Changes to a nanobody against an Oscillospiraceae DNA-binding protein

The surface this nanobody covered, on a DNA-binding protein from Oscillospiraceae, was made of helices and their neighbouring loops. All structures and binding outcomes here came from computation, and none was measured. Nanobody residues are numbered sequentially along the chain.

Target: MKDRIFAEYPDVVSAKELQTMLHIGRNTAYSLLKSGAVSNIRIGKKYIIPKASVEEFLRLRTASKSGTMEPSDEAAESPERSK

Starting nanobody: QVQLQESGGGLVQAGGSLTLSCAVSGLTSPILDMGWFRQAPGKEREFVAAIDLVFDTTYYTDSVKGRFTISRDNAKNTVFLQMNSLKPEDTAVYYCAADTRVRRRDYGSERGYNYWGQGTQVTVSS

Backbone model:
């Protein structure tokens, strides 16, 4: 799965390719690059972005949906229902 | 320093609507996630809704689905919670939360957010 995502993209991508890969707007993409949320090297006005940085960012954003990190089974699970 | 300020709380009759706002100031990093939590008297604070500010994906606790909508102002670090068809059990202090960290996301837990507002009271009368 992860090796097949973005397979059509080169190992180093542009800011425009980042926008296309993540389906995000220009302002969001540049905010991620300037802050380093997507790891990159800036040379002059250009960003050099490893594809792996984009993949890692996406991996972190798609994980942790599982509610299993919510401690609700003892404290909150049925207080309103059962009482 | 980062500050989150909720507004829009108040007293409303059951079946009514309110819109909460959360404005963020003092940032040095982009916000990646924002969410709303609520705490009724004598209860633990519980997750209500969240929005992924990178992808605009939204999440809701089951009891508010179809009634509450989280949205954002694209030009500002401001998030809204539109609350419709309010019920007395929605009465709580509502807290805005934000996360600026690049790490495994945890939108439904308090530990998934590193900044918190002071809360705004919502009271729904029958």
């Amino acid at each position: 799965m992860k090796d097949r995502i973005f397979a059509e993209y080169p190992d180093v991508v542009s800011a425009k390719e980042l926008q296309t890969m993540l389906h995000i707007g220009r302002n969001t993409a540049y905010s991620l690059l300037k802050s380093g949320a997507v790891s990159n090297i800036r040379i002059g006005k250009k960003y050099i972005i490893p594809k792996a940085s984009v993949e890692e960012f996406l991996r972190l954003r798609t994980a942790s949906k599982s509610g299993t990190m919510e401690p609700s089974d003892e404290a909150a699970e049925s207080p309103e229902r059962s009482k | 320093q980062v500050q989150l300020q909720e507004s829009g709380g108040g007293l409303v009759q059951a079946g009514g609507s309110l819109t909460l706002s959360c404005a963020v100031s003092g940032l040095t990093s982009p916000i990646l996630d924002m969410g709303w939590f609520r705490q009724a008297p004598g209860k633990e604070r519980e997750f209500v809704a969240a929005i992924d500010l990178v992808f605009d994906t939204t999440y809701y606790t089951d009891s508010v689905k179809g009634r509450f909508t989280i949205s954002r102002d694209n030009a500002k670090n401001t998030v809204f919670l539109q609350m419709n068809s309010l019920k007395p059990e929605d009465t709580a202090v509502y807290y805005c939360a934000a996360d600026t960290r690049v790490r495994r996301r945890d939108y439904g837990s308090e530990r998934g957010y590193n900044y918190w507002g002071q809360g705004t009271q919502v009271t729904v009368s029958s």

The first mutant was D33N+F55S. Binder D33, in CDR1, formed a salt bridge with target R61, and F55, in CDR2, lay against target L22, I24, F57, L58 and R61. The mutant was predicted to bind far less strongly, and had no reliable pose. Losing the charge, the ring or both could explain that.

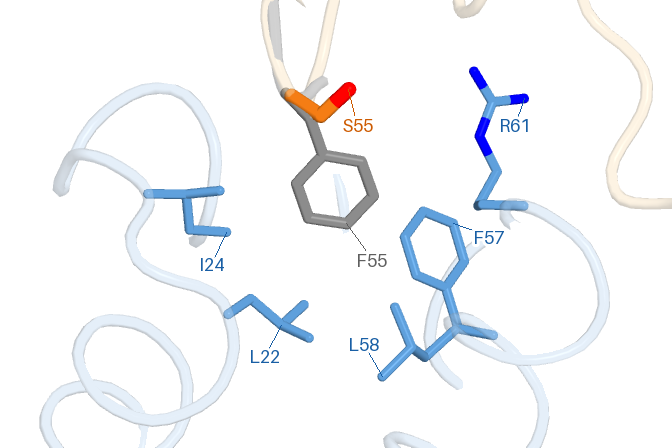
F55S beside target L22, I24, F57, L58 and R61, with the old side chain gray, the new one orange and target residues blue. In every panel, a dashed line is a polar contact in that particular model; only those that persist from model to model count as bonds in the text.

D33S+R104S changed the same aspartate along with a CDR3 arginine that touched target A63. Predicted affinity fell steeply. No convincing complex emerged, plausibly because serine could not replace the charge facing target R61.

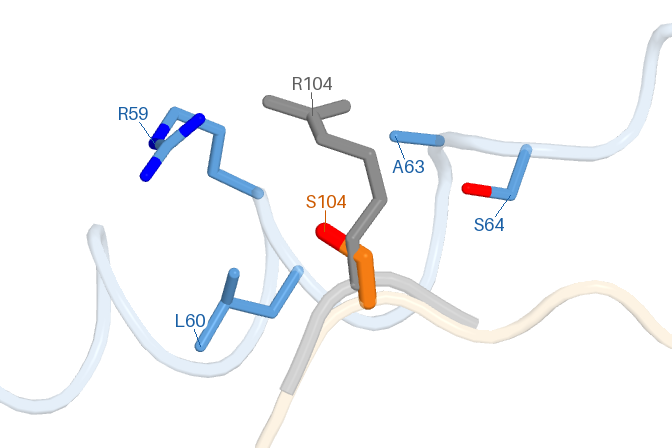
R104S with target R59, L60, A63 and S64.

F55M+S109A paired the ring on the target's hydrophobic patch with a CDR3 serine that had no stable contact. Modelled binding dropped. The pose was uncertain, but flexible methionine probably covered the patch less well than a flat ring.

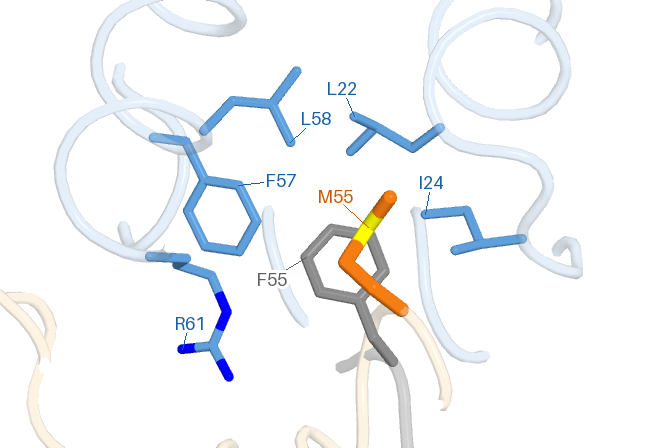
F55M with target L22, I24, F57, L58 and R61.

In L32M+G112A, the CDR1 leucine hydrogen-bonded through its backbone to target R61, while the CDR3 glycine had no regular partner. The pair was predicted to be beneficial, and this became the parent sequence. Binder M32 kept the bond and reached target L32; A112 stayed off the interface. In a shifted pose, binder V102 gained contact with target F57 and L60 and a backbone bond to R61, while binder F55 left target L58 and binder R105 lost its bonds to target L60 and R61. The closer fit of V102 may have outweighed those losses.

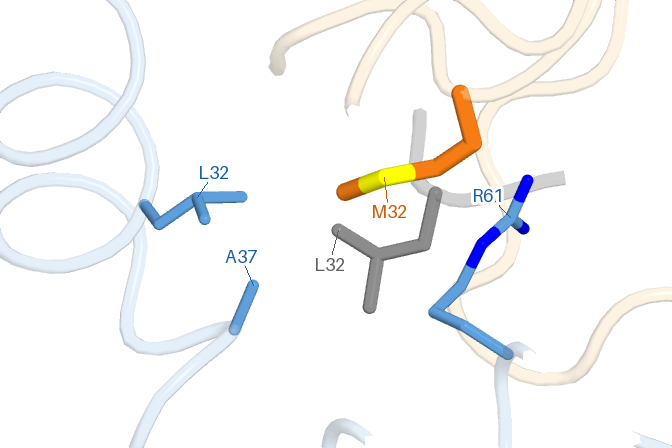
L32M with target L32, A37 and R61.

Y59H+D106Y changed a CDR2 tyrosine resting on target K65 and a CDR3 aspartate grazing target S64. Computed binding was about the same as for the parent sequence, which was kept. Neither new residue held a contact, and binder M32 lost its bond to target R61, so these interactions seemed dispensable.

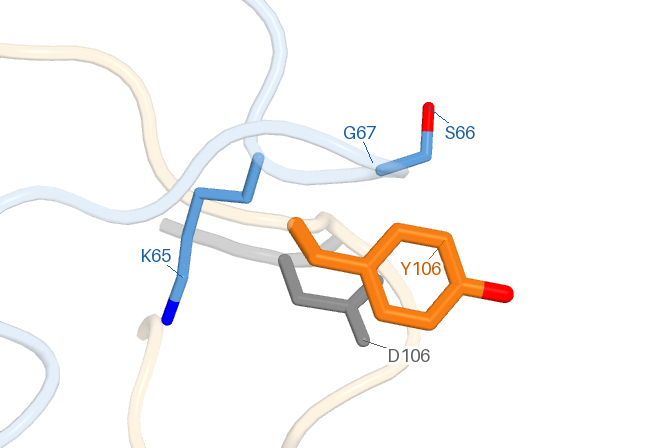
D106Y with target K65, S66 and G67.

Next came D52Y+R103V. Binder D52, in CDR2, also formed a salt bridge with target R61; R103, in CDR3, lay on target L60, near the like-charged R59, and paired with E77. The mutant was expected to bind much more weakly. It had no dependable pose, and the loss of either salt bridge could have contributed.

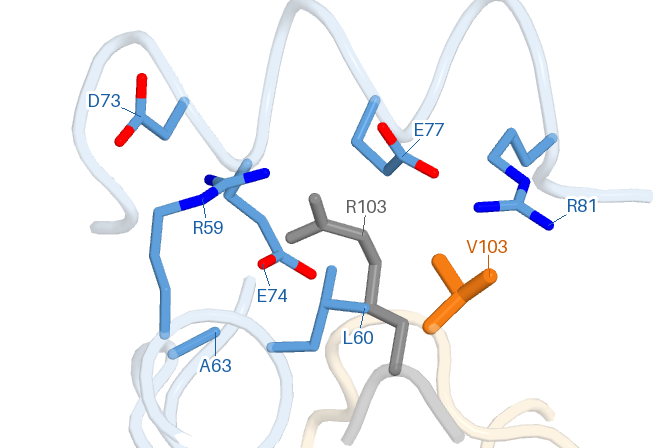
R103V with target R59, L60 and E77.

D33S+R104H again changed the aspartate paired with target R61. Binder R104 by now lay along that arginine, despite their like charges, and hydrogen-bonded to the backbone of target L60, R61 and A63. Predicted affinity plunged. With no trustworthy pose, the missing D33 charge was a likely cause, though histidine could have added to it.

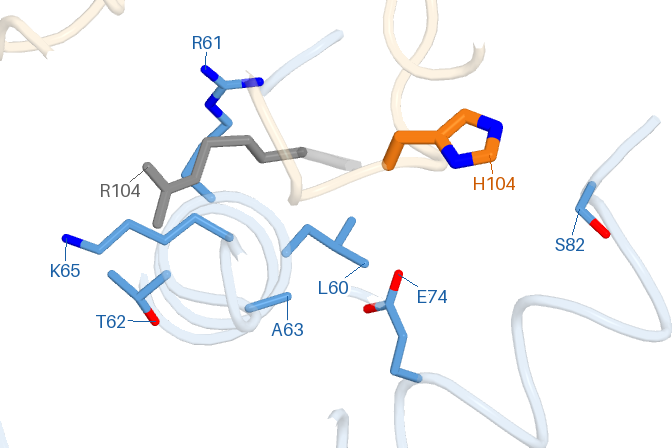
R104H with target L60, R61, T62 and A63.

F55Q+R103K replaced the ring on target L22, I24 and R61 and the arginine on target L60 and E77. Modelled binding dropped sharply. Binder Q55 traded the packing for a hydrogen bond to the target L22 backbone, K103 kept L60 but lost E77, and M32 lost its bond to R61. A polar amide was probably a poor cover for nonpolar side chains.

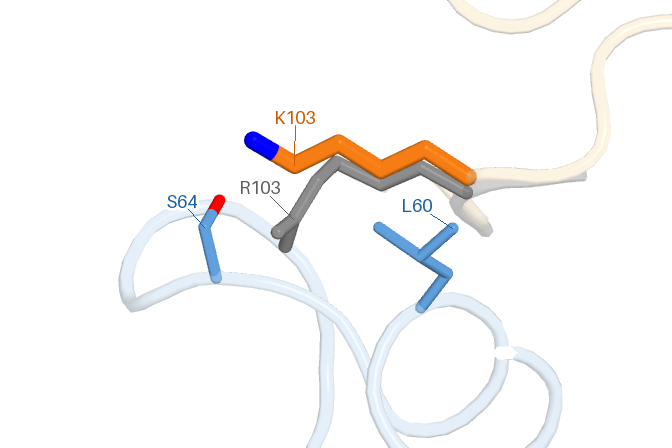
R103K with target L60 and S64.

D52F+F55L changed two CDR2 residues, the aspartate paired with target R61 and the ring on target L22 and I24. The combination was predicted to be severely detrimental, and its pose was unresolved. Phenylalanine could not supply the charge, and leucine may have been too small for the patch.

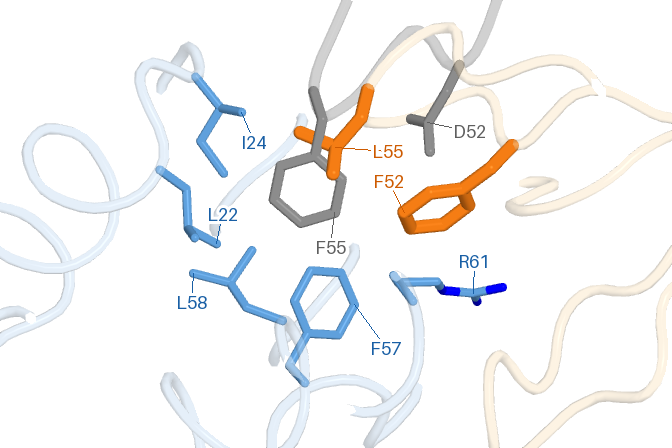
D52F+F55L with target L22, I24, F57, L58 and R61.

T57L+D99N involved a CDR2 and a CDR3 position, neither in sustained contact with the target. Computed binding was stronger than for the parent sequence, and both changes were carried forward. The pose moved, with binder L57 meeting target P79 and N99 brushing R61. Such light contacts did not clearly explain the gain.

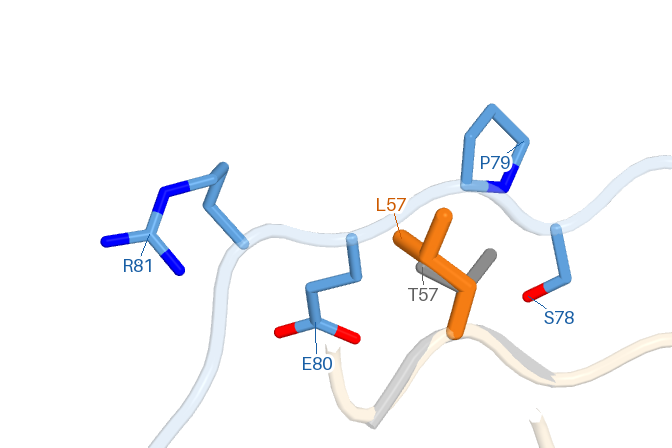
T57L with target S78, P79, E80 and R81.

In D33E+V54N, the binder aspartate was paired with target R61 and the CDR2 valine sat on target L32 and F57. The mutant was predicted to bind far less strongly, and no pose could be trusted. Glutamate kept the charge but may have been too long, while asparagine put a polar group against a hydrophobic surface.

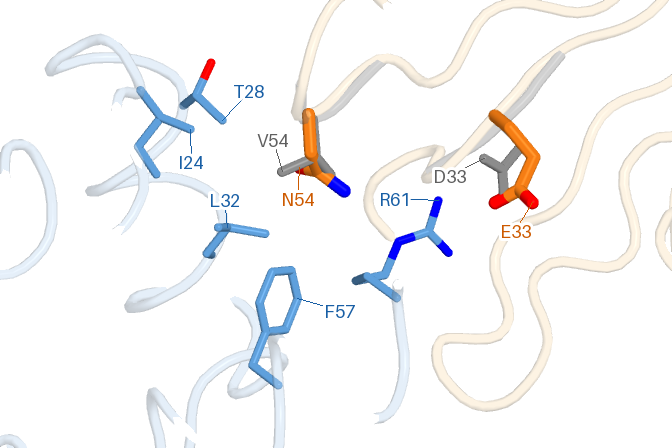
D33E+V54N with target I24, L32, F57 and R61.

S29E+P30L changed adjacent CDR1 residues, a serine without a lasting contact and a proline touching target S35. Predicted affinity climbed, making this the parent sequence. As the pose adjusted, binder L30 spread across target S31, L32 and S35, while E29 found no partner. Broader coverage of that helix was the likeliest reason, though P30L was never tested alone.

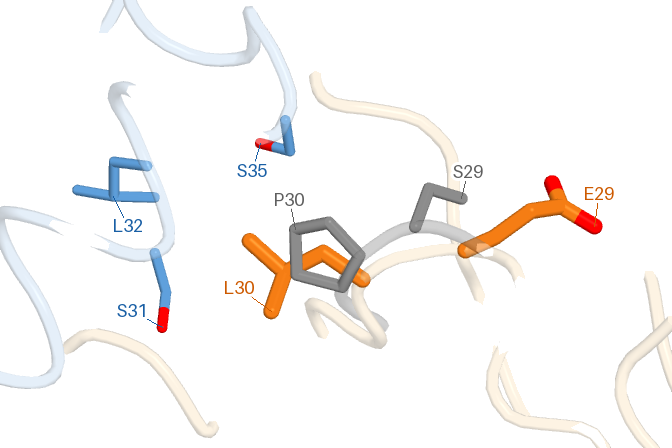
S29E+P30L with target S31, L32 and S35.

M32F+R111S changed the binder methionine lying on target L32 and a CDR3 arginine outside the interface. Modelled binding stayed level, and neither change was kept. Binder F32 settled on target A37 instead, apparently exchanging one nonpolar contact for another, and S111 remained unengaged.

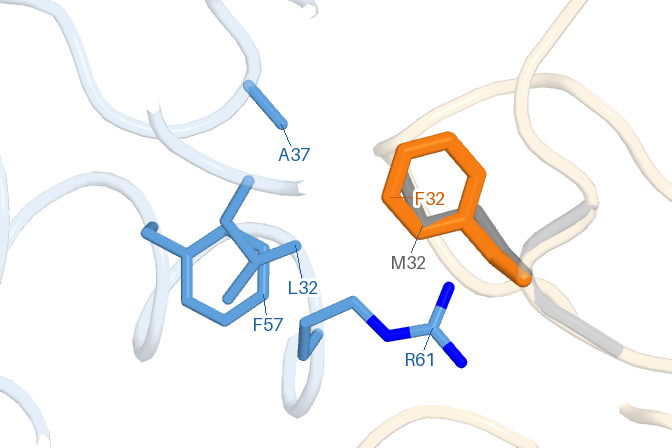
M32F with target L32, A37, F57 and R61.

L57T+R105L restored the CDR2 threonine, where leucine no longer held a contact, and replaced a CDR3 arginine resting on target E70. The pair was predicted to be beneficial and entered the parent sequence. Binder T57 had no partner and L105 only skimmed target S64. However, binder M32 gained target F57 and R61, and R104 exchanged its bond to the target R61 backbone for one from its own backbone to S64. The benefit may have come indirectly, through the shifted pose.

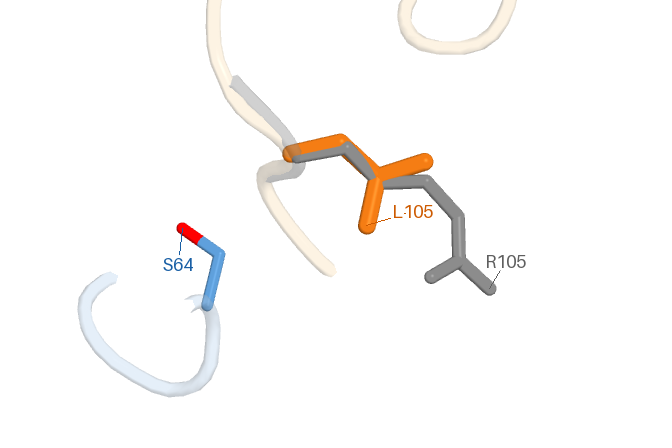
R105L with target S64.

F55Y+R104Y changed the ring on target L22 and I24 and the arginine that lay on target R61 with backbone bonds to L60 and S64. Computed binding was far weaker than for the parent sequence. Yet both tyrosines kept those contacts, and Y55 added a bond to the target L22 backbone. Binder V54 did lose target L32, perhaps because the new hydroxyl displaced CDR2, but the contacts hardly accounted for so large a fall.

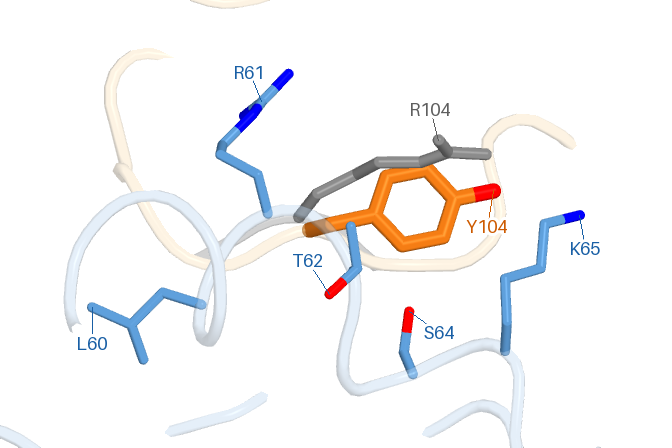
R104Y with target L60, R61 and S64.

M32L+R111S returned leucine to the binder position touching target F57 and R61, and again changed the arginine outside the interface. The mutant was predicted to bind about as strongly, and the parent sequence stood. Binder L32 only grazed target L32 and R61, S111 made no contact, and R104 switched its bond from target S64 back to R61. Methionine itself therefore seemed inessential here.

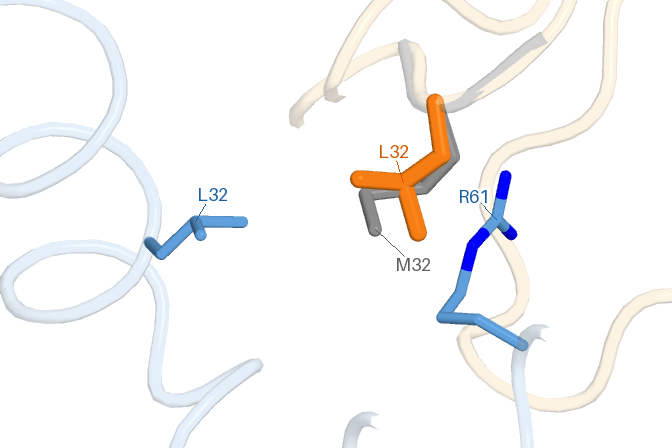
M32L with target L32 and R61.

D33S+Y107N changed the aspartate paired with target R61 and a CDR3 tyrosine that only just reached the same residue. Predicted affinity fell heavily, and no credible pose remained. Given the tyrosine's marginal contact, the lost salt bridge was the more probable cause.

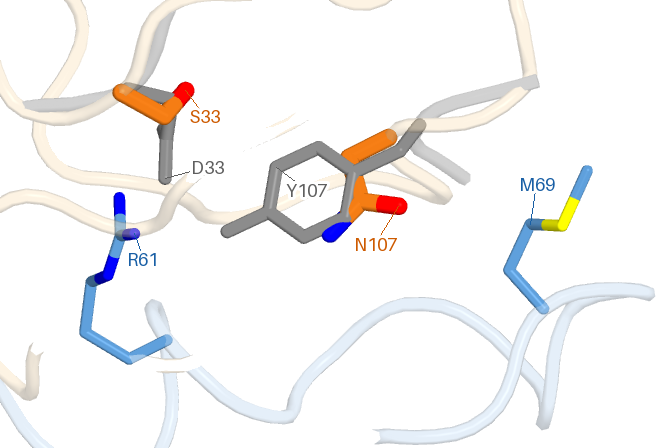
D33S+Y107N with target R61 and M69.

The best design was the L57T+R105L mutant, which differed from the start by S29E+P30L+L32M+D99N+R105L+G112A. It was predicted to bind far more strongly than the starting nanobody, with a confidently modelled interface.

Final nanobody: QVQLQESGGGLVQAGGSLTLSCAVSGLTELIMDMGWFRQAPGKEREFVAAIDLVFDTTYYTDSVKGRFTISRDNAKNTVFLQMNSLKPEDTAVYYCAANTRVRRLDYGSERAYNYWGQGTQVTVSS

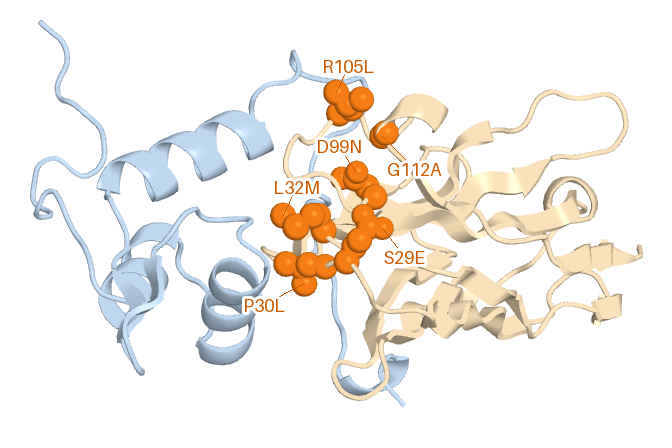
The final complex, with the target pale blue, the binder pale orange and side chains that differ from the start as orange spheres.

For this target, the predictions favored a binder with aspartates at 33 and 52, both paired with target R61. They also favored nonpolar cover beside that arginine: binder F55 on target L22 and I24, V54 on L32 and F57, L30 along S31, L32 and S35, and V102 on A37, F57 and L60. Binder R103 and R104 held CDR3 against target L60 and R61, with R104 bonding through its backbone. At the edge of the final model, binder F47 and T58 to Y60 met target M69 to S72. Binder position 32 tolerated leucine, methionine or phenylalanine, and 59, 106 and 111 also appeared forgiving.

The changes to avoid were those that removed or lengthened the aspartates, made position 54 polar, or replaced F55, even with tyrosine. Mutants that changed R103 or R104 also fared badly in the predictions, but each carried another suspect change. Since all changes came in pairs, these preferences remain inferences, best supported for D33 and F55.